A tryptophan on one strand of the target, just ahead of a loop rich in glycine, was the landmark of this binding site. The target was an (S)-ureidoglycine aminohydrolase cupin domain-containing protein from Actinomycetota, possibly a single domain of it, and the binder was a nanobody. All structures and binding effects described here were computed, and none was measured.

Target sequence: MSHPPVVASTWQSLFDRLEDWGLKPGADSGTPMTRGCVLKTWQNVETGLWECTPGGWTVEDRPDEESVIILAGRARVTDADGTVNVISEGSTVVFPRGWYGRWDVEETIVKYYVSIR

Starting nanobody: QVQLQESGGGLEQAGDSLRLSCAASGLTFNIELAGWFRQAPGKEREFVAYIDLKKDKIYYTNSVKGRFTISRDNAKNTVYLQMNSLKPEDTAVYYCARGEKPSIFVNRRGKYYWGQGTQVTVSS

Predicted structure:
Amino acid sequence: MSHPPVVASTWQSLFDRLEDWGLKPGADSGTPMTRGCVLKTWQNVETGLWECTPGGWTVEDRPDEESVIILAGRARVTDADGTVNVISEGSTVVFPRGWYGRWDVEETIVKYYVSIR
Amino acid sequence: QVQLQESGGGLEQAGDSLRLSCAASGLTFNIELAGWFRQAPGKEREFVAYIDLKKDKIYYTNSVKGRFTISRDNAKNTVYLQMNSLKPEDTAVYYCARGEKPSIFVNRRGKYYWGQGTQVTVSS
Repeated sequence: MSHPPVVASTWQSLFDRLEDWGLKPGADSGTPMTRGCVLKTWQNVETGLWECTPGGWTVEDRPDEESVIILAGRARVTDADGTVNVISEGSTVVFPRGWYGRWDVEETIVKYYVSIR
Repeated sequence: QVQLQESGGGLEQAGDSLRLSCAASGLTFNIELAGWFRQAPGKEREFVAYIDLKKDKIYYTNSVKGRFTISRDNAKNTVYLQMNSLKPEDTAVYYCARGEKPSIFVNRRGKYYWGQGTQVTVSS
């Protein structure tokens, strides 16, 4: 018994599958509401699509490694030392475990992610 | 099986006070968020106040800071919103919400539960 690959011909085809995942935890500006679609889960690894509307939150001691490509939108990611990275369509980001920082979403973000706990 | 019931909405004058209540039944032990959102006609739903139960930290949207106070009574599974110094801009349907703790993955949340809403109308 084998598990077939999960296939979407375009990432946009997954938009009908996004489920309401609620307010981003820790939101302190705007009302960043999330939607998401899990493509696959292996024990401590998850991959999927995530959408977040404008707003901001603090990240404290990130519990996972996360590899991301931004498919749409724009956000500012601020490191603990105050360094700001603007991310938008095409940006590739790796958030390390233990990271402290902040997100500020300016235009609704869509990301493809792989999260490793 | 989780049910949320808001009460306490009504018509008030600017400057008045109002207290909303949200009683919950069927809650699991995995609730990480309890709070209040509101939606005015033609606008998006916005958070008003919530408690991050994991961190025991309270958040208020800027427009209500110093005027609104969120509190809870765990024995009654009830969350309250005390709304003082009401303004016409506070007119909205107010929804209480509970968010389940996600499993182990940061992006995937557990279920989000909403009440049916209670109307608050503030006349000038």

Numbering runs sequentially along each chain, without an antibody scheme. The nanobody's CDR3 loop lay against that tryptophan, the target's W21, and reached across to its E46, E66 and K111. CDR2 and the framework residues F37 and F47 covered the target's stretch from L23 to T31. Each round edited the template, meaning the best nanobody so far, and was judged against it.

## Round 1: Positions 109 and 112

R109L and Y112I changed two CDR3 residues. The arginine had rested on the target's W21 and P25, and the tyrosine on its G22. With these edits, predicted affinity fell sharply. No reliable pose emerged, so neither edit could be singled out.

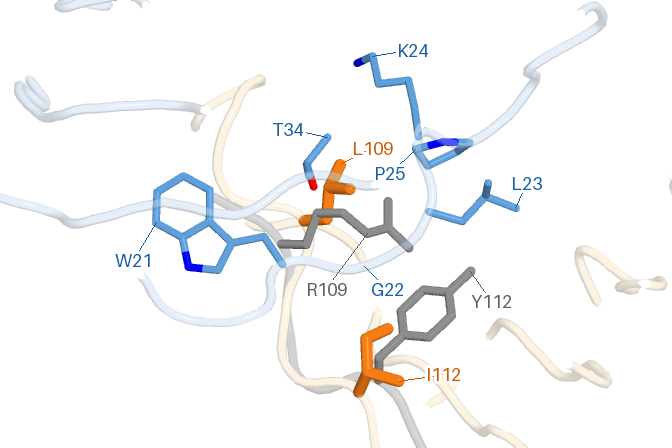
R109L and Y112I near the target's W21, G22 and P25, with old side chains gray, new ones orange and target residues blue. Throughout, dashed lines are the polar contacts of just the one model drawn; the text goes by what most predictions agree on, which may be fewer bonds.

## Round 2: Positions 55, 105 and 106

K55E, F105L and V106P came next. K55 had grazed the target's E60, F105 had lain across its T41, N44, V45 and E46, and V106 had met its P63 and D64. This binder was predicted to grip far worse, and its placement was uncertain. Leucine may have covered the patch less well than a flat ring.

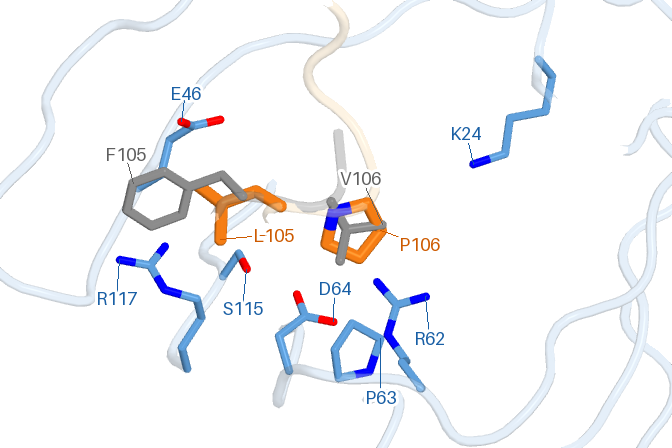
F105L and V106P near the target's E46, P63 and D64.

## Round 3: Positions 32, 105 and 109

E32R altered a CDR1 residue with no lasting target contact, while F105Y and R109G altered those over the target's T41 to E46 patch and W21. The computed binding outlook was strongly negative, with no dependable pose. Glycine left no side chain to cover W21, which may have contributed.

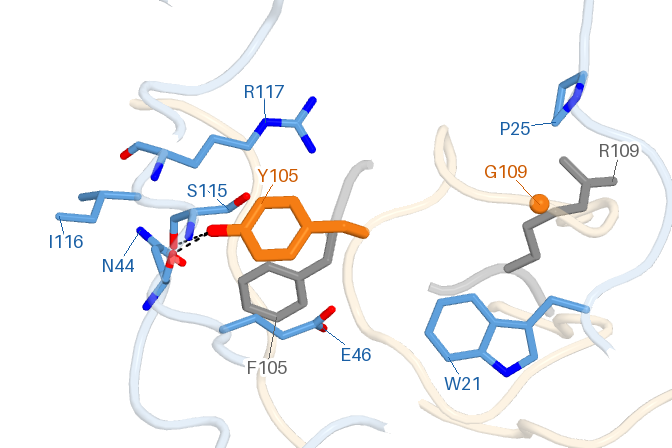
F105Y and R109G near the target's W21, P25, N44 and E46.

## Round 4: Positions 104 and 109

I104P and R109P put prolines into CDR3. The backbone of I104 had hydrogen-bonded to the target's R117, and R109 had leaned on its W21 and P25. Predicted affinity dropped steeply, and the model could not settle on a complex. Proline restricts the backbone, so either edit might have reshaped the loop.

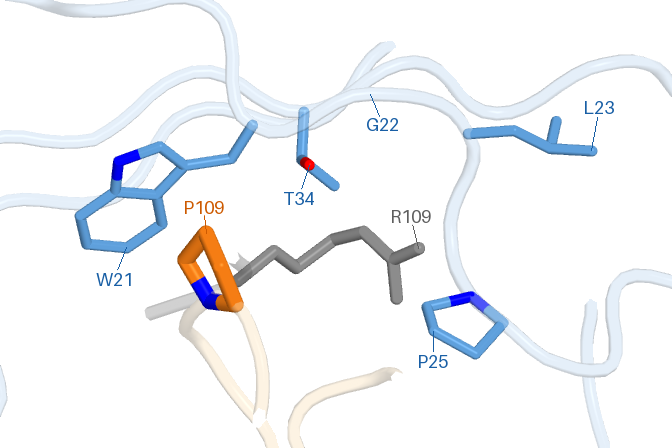
R109P beside the target's W21 and P25.

## Round 5: Positions 109 and 112

R109V and Y112F returned to the residues covering the target's W21, P25 and G22. The modelled grip was much weaker, again without a trustworthy pose. Because Y112F removed only a hydroxyl, short, branched valine seemed the likelier cause.

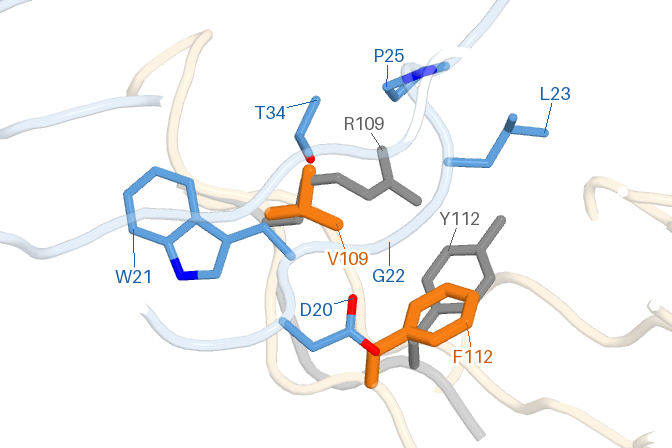
R109V and Y112F near the target's W21, G22 and P25.

## Round 6: Positions 50, 59 and 107

Y50F, Y59W and N107L spanned CDR2 and CDR3. Y50 had touched the target's L23 and hydrogen-bonded to its A27 backbone, and Y59 had covered its G26. N107 had sat against the target's W50 and Y113, hydrogen-bonding to its E66 and K111. The predicted outlook was very poor, and no clear pose formed. Leucine's side chain cannot hydrogen-bond, so it may have left those charged groups unsatisfied.

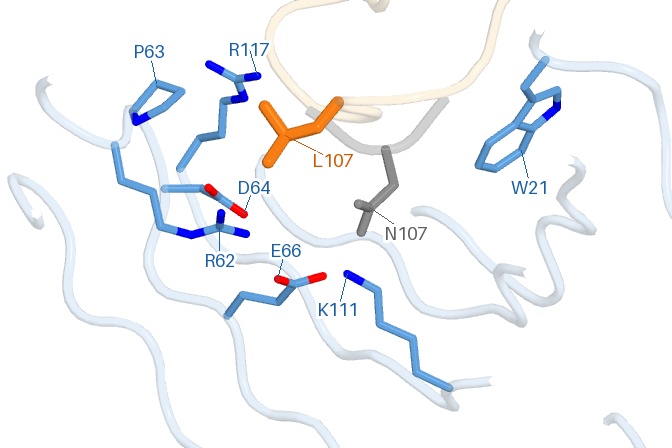
N107L near the target's E66 and K111.

## Round 7: Positions 107, 108 and 112

N107L was combined with R108Y and Y112F. Besides the asparagine's hydrogen bonds and the tyrosine's contact with the target's G22, this involved R108, which had lain against the target's W21 and V38 and formed a salt bridge with its E46. Computed affinity fell a long way. Without a credible pose, the loss of polar pairing was only a plausible explanation.

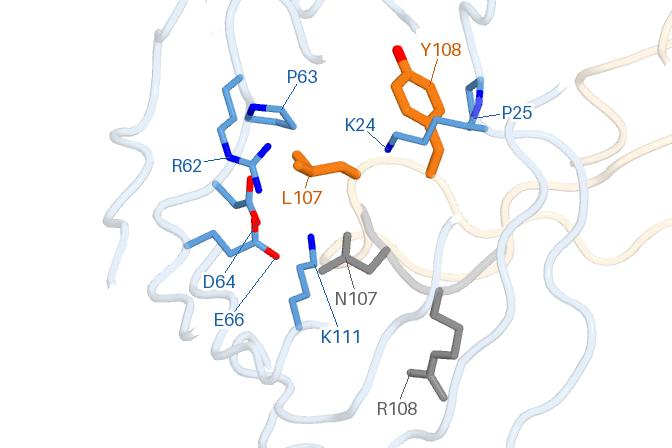
R108Y and N107L, laid onto the earlier design's pose, with the target's K24, P25, E66 and K111.

## Round 8: Positions 105 and 106

F105Y and V106W enlarged the neighbours resting on the target's T41 to E46 patch and its P63 and D64. This binder was expected to hold far less well and could not be placed reliably. The extra bulk may have crowded the site.

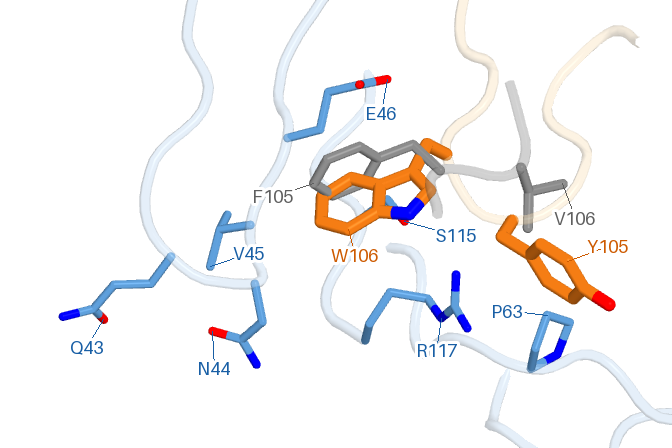
F105Y and V106W near the target's N44, E46 and P63.

## Round 9: Positions 50, 106 and 107

Y50E, V106R and N107M replaced residues that had met the target's L23 and A27, P63 and D64, and E66 and K111, respectively. The modelled outlook was heavily unfavourable, with no convincing pose. Methionine, like leucine, was probably a poor substitute for asparagine's amide, though the added charges could also have mattered.

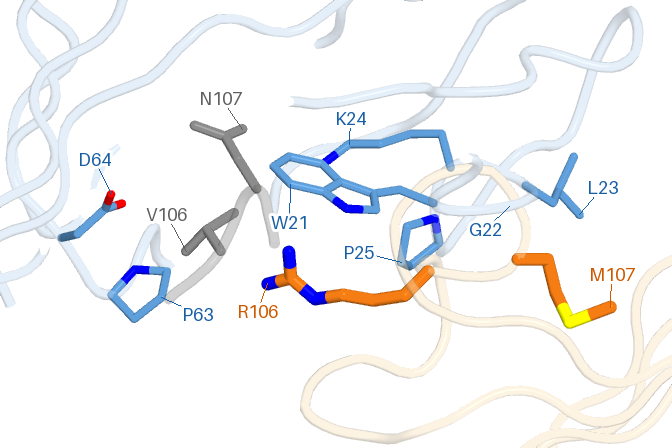
N107M and V106R, laid onto the earlier design's pose, with the target's W21, P63 and D64.

## Round 10: Positions 55 and 104

K55R and I104P changed the lysine that had skimmed the target's E60 and the isoleucine whose backbone had bonded to its R117. Predicted affinity rose, and this design became the template. R55 brushed the target's P25 and G26, while P104 packed against R117. Proline may have steadied CDR3, although the edits were not separated. Its acceptance here pointed to R109P as the likelier problem in round 4.

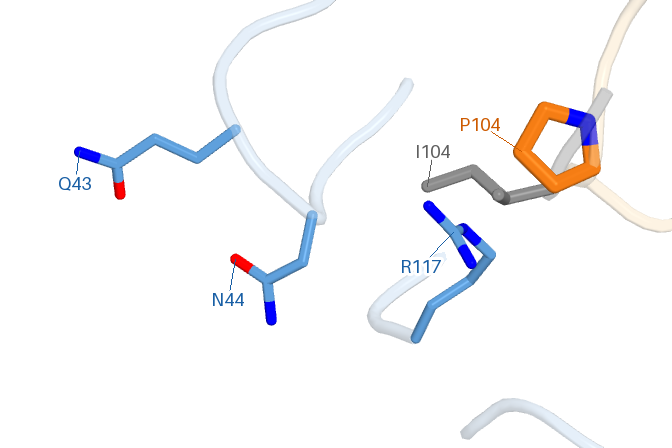
I104P near the target's Q43, N44 and R117.

## Round 11: Positions 33, 50 and 105

L33Y, Y50H and F105L followed. L33 had just reached the target's L23, Y50 had covered that leucine and bonded to the backbone of the target's G26 and A27, and F105 had now extended to its R117. The predicted grip was far weaker, and no secure pose emerged. Shrinking two well-seated aromatic residues was a likely cause.

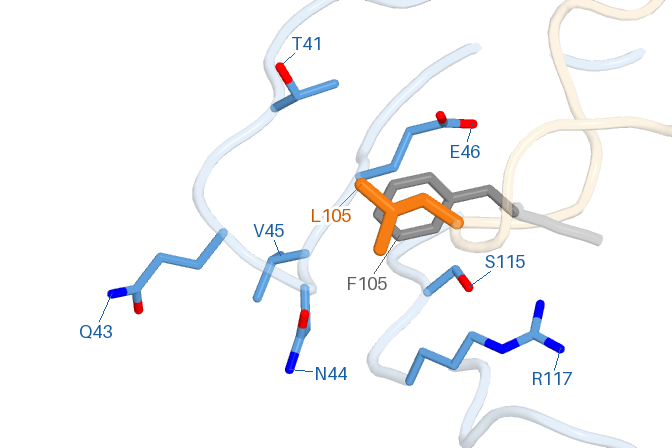
F105L near the target's T41, N44, E46 and R117.

## Round 12: Positions 99 and 109

G99Q and R109W replaced a glycine with no consistent target contact and the arginine on the target's W21 and P25. The computed outlook was negative, so the template stayed. Q99 hydrogen-bonded to the backbone of W21, and W109 kept the arginine's packing partners. However, the binder's F37 lost the target's T31, and its F47 lost the target's D28 and G30. Those framework losses may have outweighed the gains in CDR3.

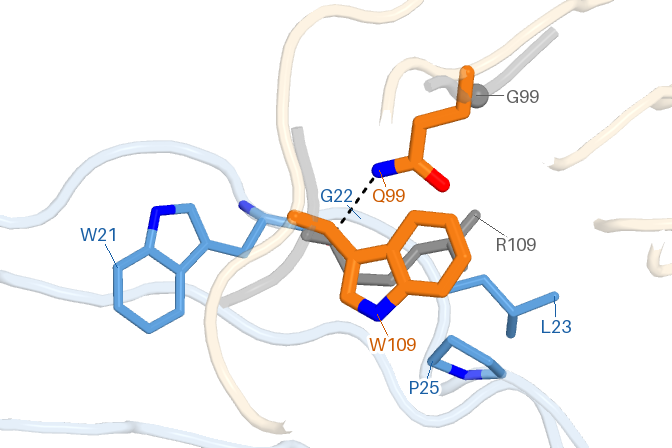
R109W and G99Q beside the target's W21, G22, L23 and P25.

## Round 13: Positions 33, 99 and 112

G99Q was tried with L33I and Y112L. G99 had lacked a steady partner, L33 had grazed the target's L23, and Y112 had covered its G22 and L23, bonding to the latter's backbone. Modelled affinity increased, and all three edits entered the template. I33 packed against the target's L23 and P25, while Q99 and L112 made only glancing contacts around its G22. The smaller leucine may have left room for glutamine, but no edit could claim the gain alone.

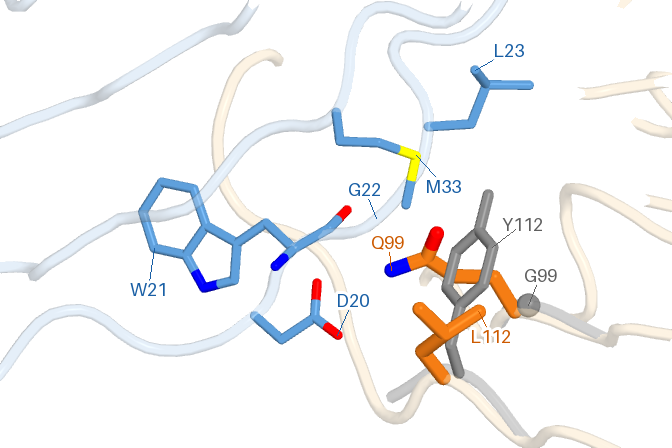
Y112L and G99Q near the target's D20, W21, G22 and M33.

## Round 14: Positions 105 and 112

F105Y and L112I altered the ring spanning the target's T41 to E46 patch and R117, and the leucine lightly touching its D20, G22 and M33. This binder was predicted to grip much worse. I112 packed on G22, but Y105 kept only T41 and E46, and the binder's K57 lost a salt bridge to the target's E60. The added hydroxyl may have unseated the ring.

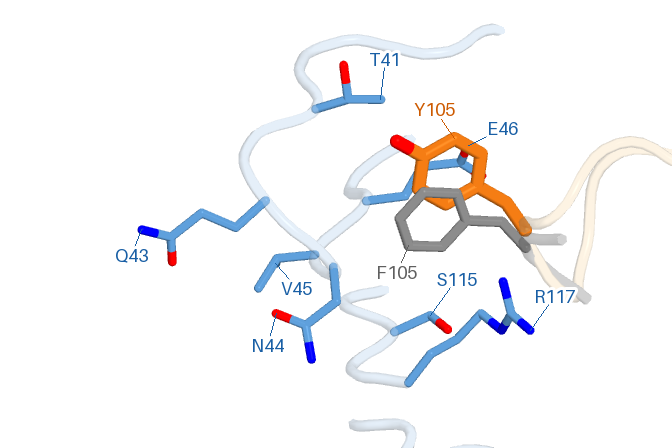
F105Y near the target's T41, N44, V45 and E46.

## Round 15: Positions 109 and 112

R109P came with L112Y, a return to the original tyrosine. R109 had covered the target's W21 and P25, close to its like-charged K24, and L112 had skirted its G22. The predicted outlook was much poorer. Y112 rested on G22, but P109 lost P25, and the binder's E32, I33 and F37 also shed contacts. Proline was probably too short to span both target rings.

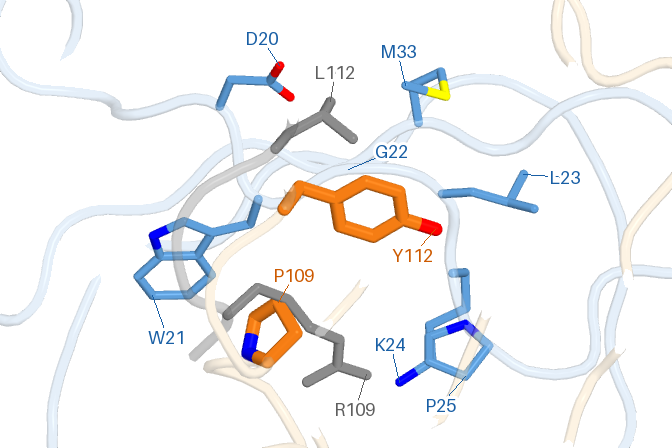
R109P and L112Y near the target's W21, G22 and P25.

## Round 16: Positions 52 and 108

D52V and R108S replaced an aspartate at the edge of the target's P25 and G26 and the arginine paired with its E46. Computed affinity held about steady, and the template was kept. V52 made no lasting contact, while S108 still touched the target's W21 and hydrogen-bonded to E46. A small polar residue could apparently stand in for the salt bridge, unless D52V masked a cost.

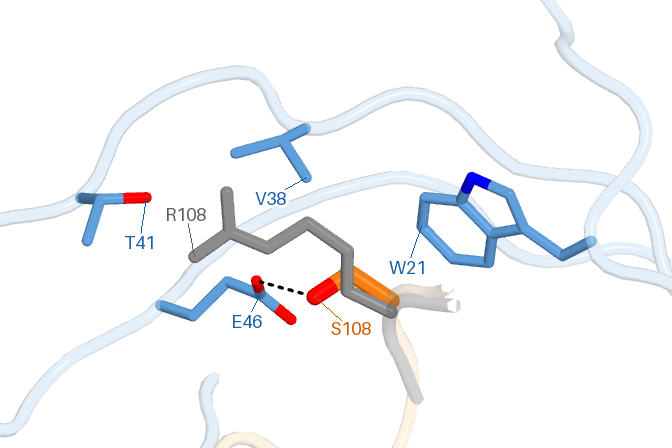
R108S near the target's W21, V38 and E46.

## Round 17: Positions 59 and 105

Y59Q and F105K removed the rings lying on the target's G26 and its T41 to E46 patch. The expected grip was far worse. The pose shifted, leaving K105 without a stable partner and Q59 only skimming the target's A27 to T31 stretch. The binder's R108 also came near the target's like-charged R117. Flexible, polar side chains seemed unable to replace the rings' packing.

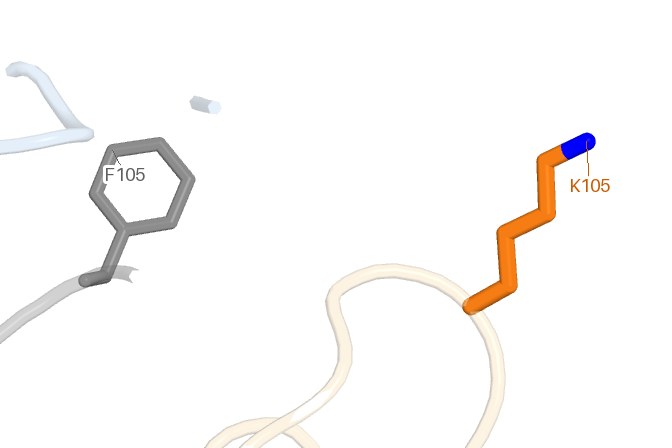
F105K with the old binder laid onto the new pose, where no target residue is close enough to be drawn.

## Round 18: Positions 52 and 109

D52L and R109W changed the aspartate bordering the target's P25 and G26 and the arginine over its W21 and P25, near its K24. The predicted outlook was positive, and both edits were kept. L52 just touched P25, while W109 covered W21 and P25 and added a backbone hydrogen bond to W21. Tryptophan plausibly preserved broad packing without repelling K24. Yet R109W had been part of a setback in round 12, so any benefit appeared to depend on the accompanying residues.

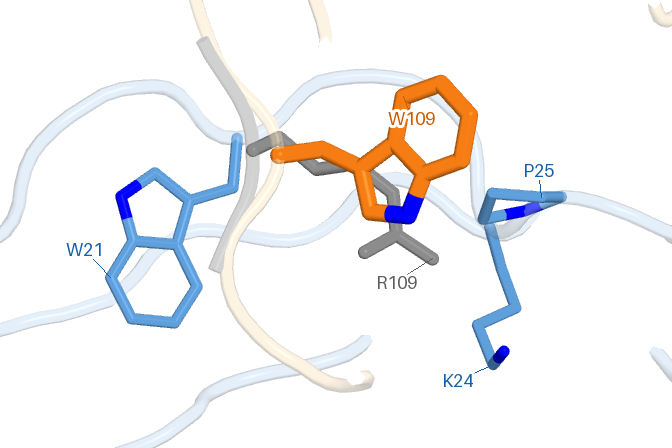
R109W beside the target's W21, K24 and P25.

## What the target wanted

The round 18 design was the best overall, with a confidently modelled interface and far better predicted binding than the start. It carried L33I, D52L, K55R, G99Q, I104P, R109W and Y112L.

Final nanobody: QVQLQESGGGLEQAGDSLRLSCAASGLTFNIEIAGWFRQAPGKEREFVAYILLKRDKIYYTNSVKGRFTISRDNAKNTVYLQMNSLKPEDTAVYYCARQEKPSPFVNRWGKLYWGQGTQVTVSS

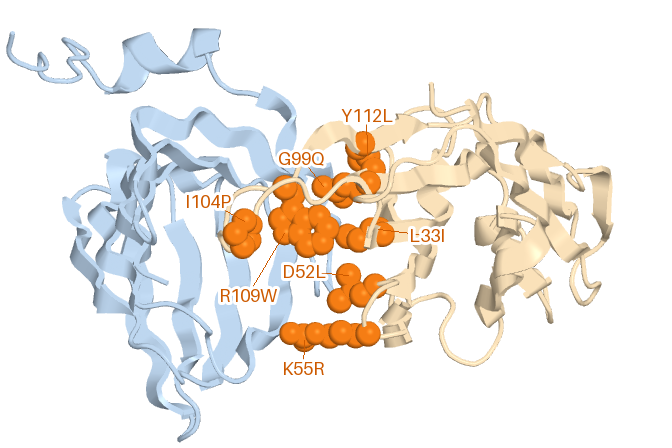
The whole final complex, with the target pale blue, the binder pale orange and side chains that differ from the start as orange spheres.

Since edits always came in groups, the preferences at single positions remained inferences. The predictions favored phenylalanine at binder position 105, over the target's T41 to E46 patch, with compact P104 and V106 on either side. They favored asparagine at 107 for the target's E66 and K111, and arginine or serine at 108 for its E46. Position 109 suited a large side chain, arginine or tryptophan, spanning the target's W21 and P25, while binder Q99 bonded to the nearby target backbone in company with I33 and L112. The binder's F37, F47, Y50 and Y59 held the target's L23 to T31 stretch, and its K57 paired with the target's E60.

The predictions argued against leucine, tyrosine or lysine at binder position 105, hydrophobic replacements at 107, small or aliphatic residues at 109, and changes to the tyrosines at 50 and 59.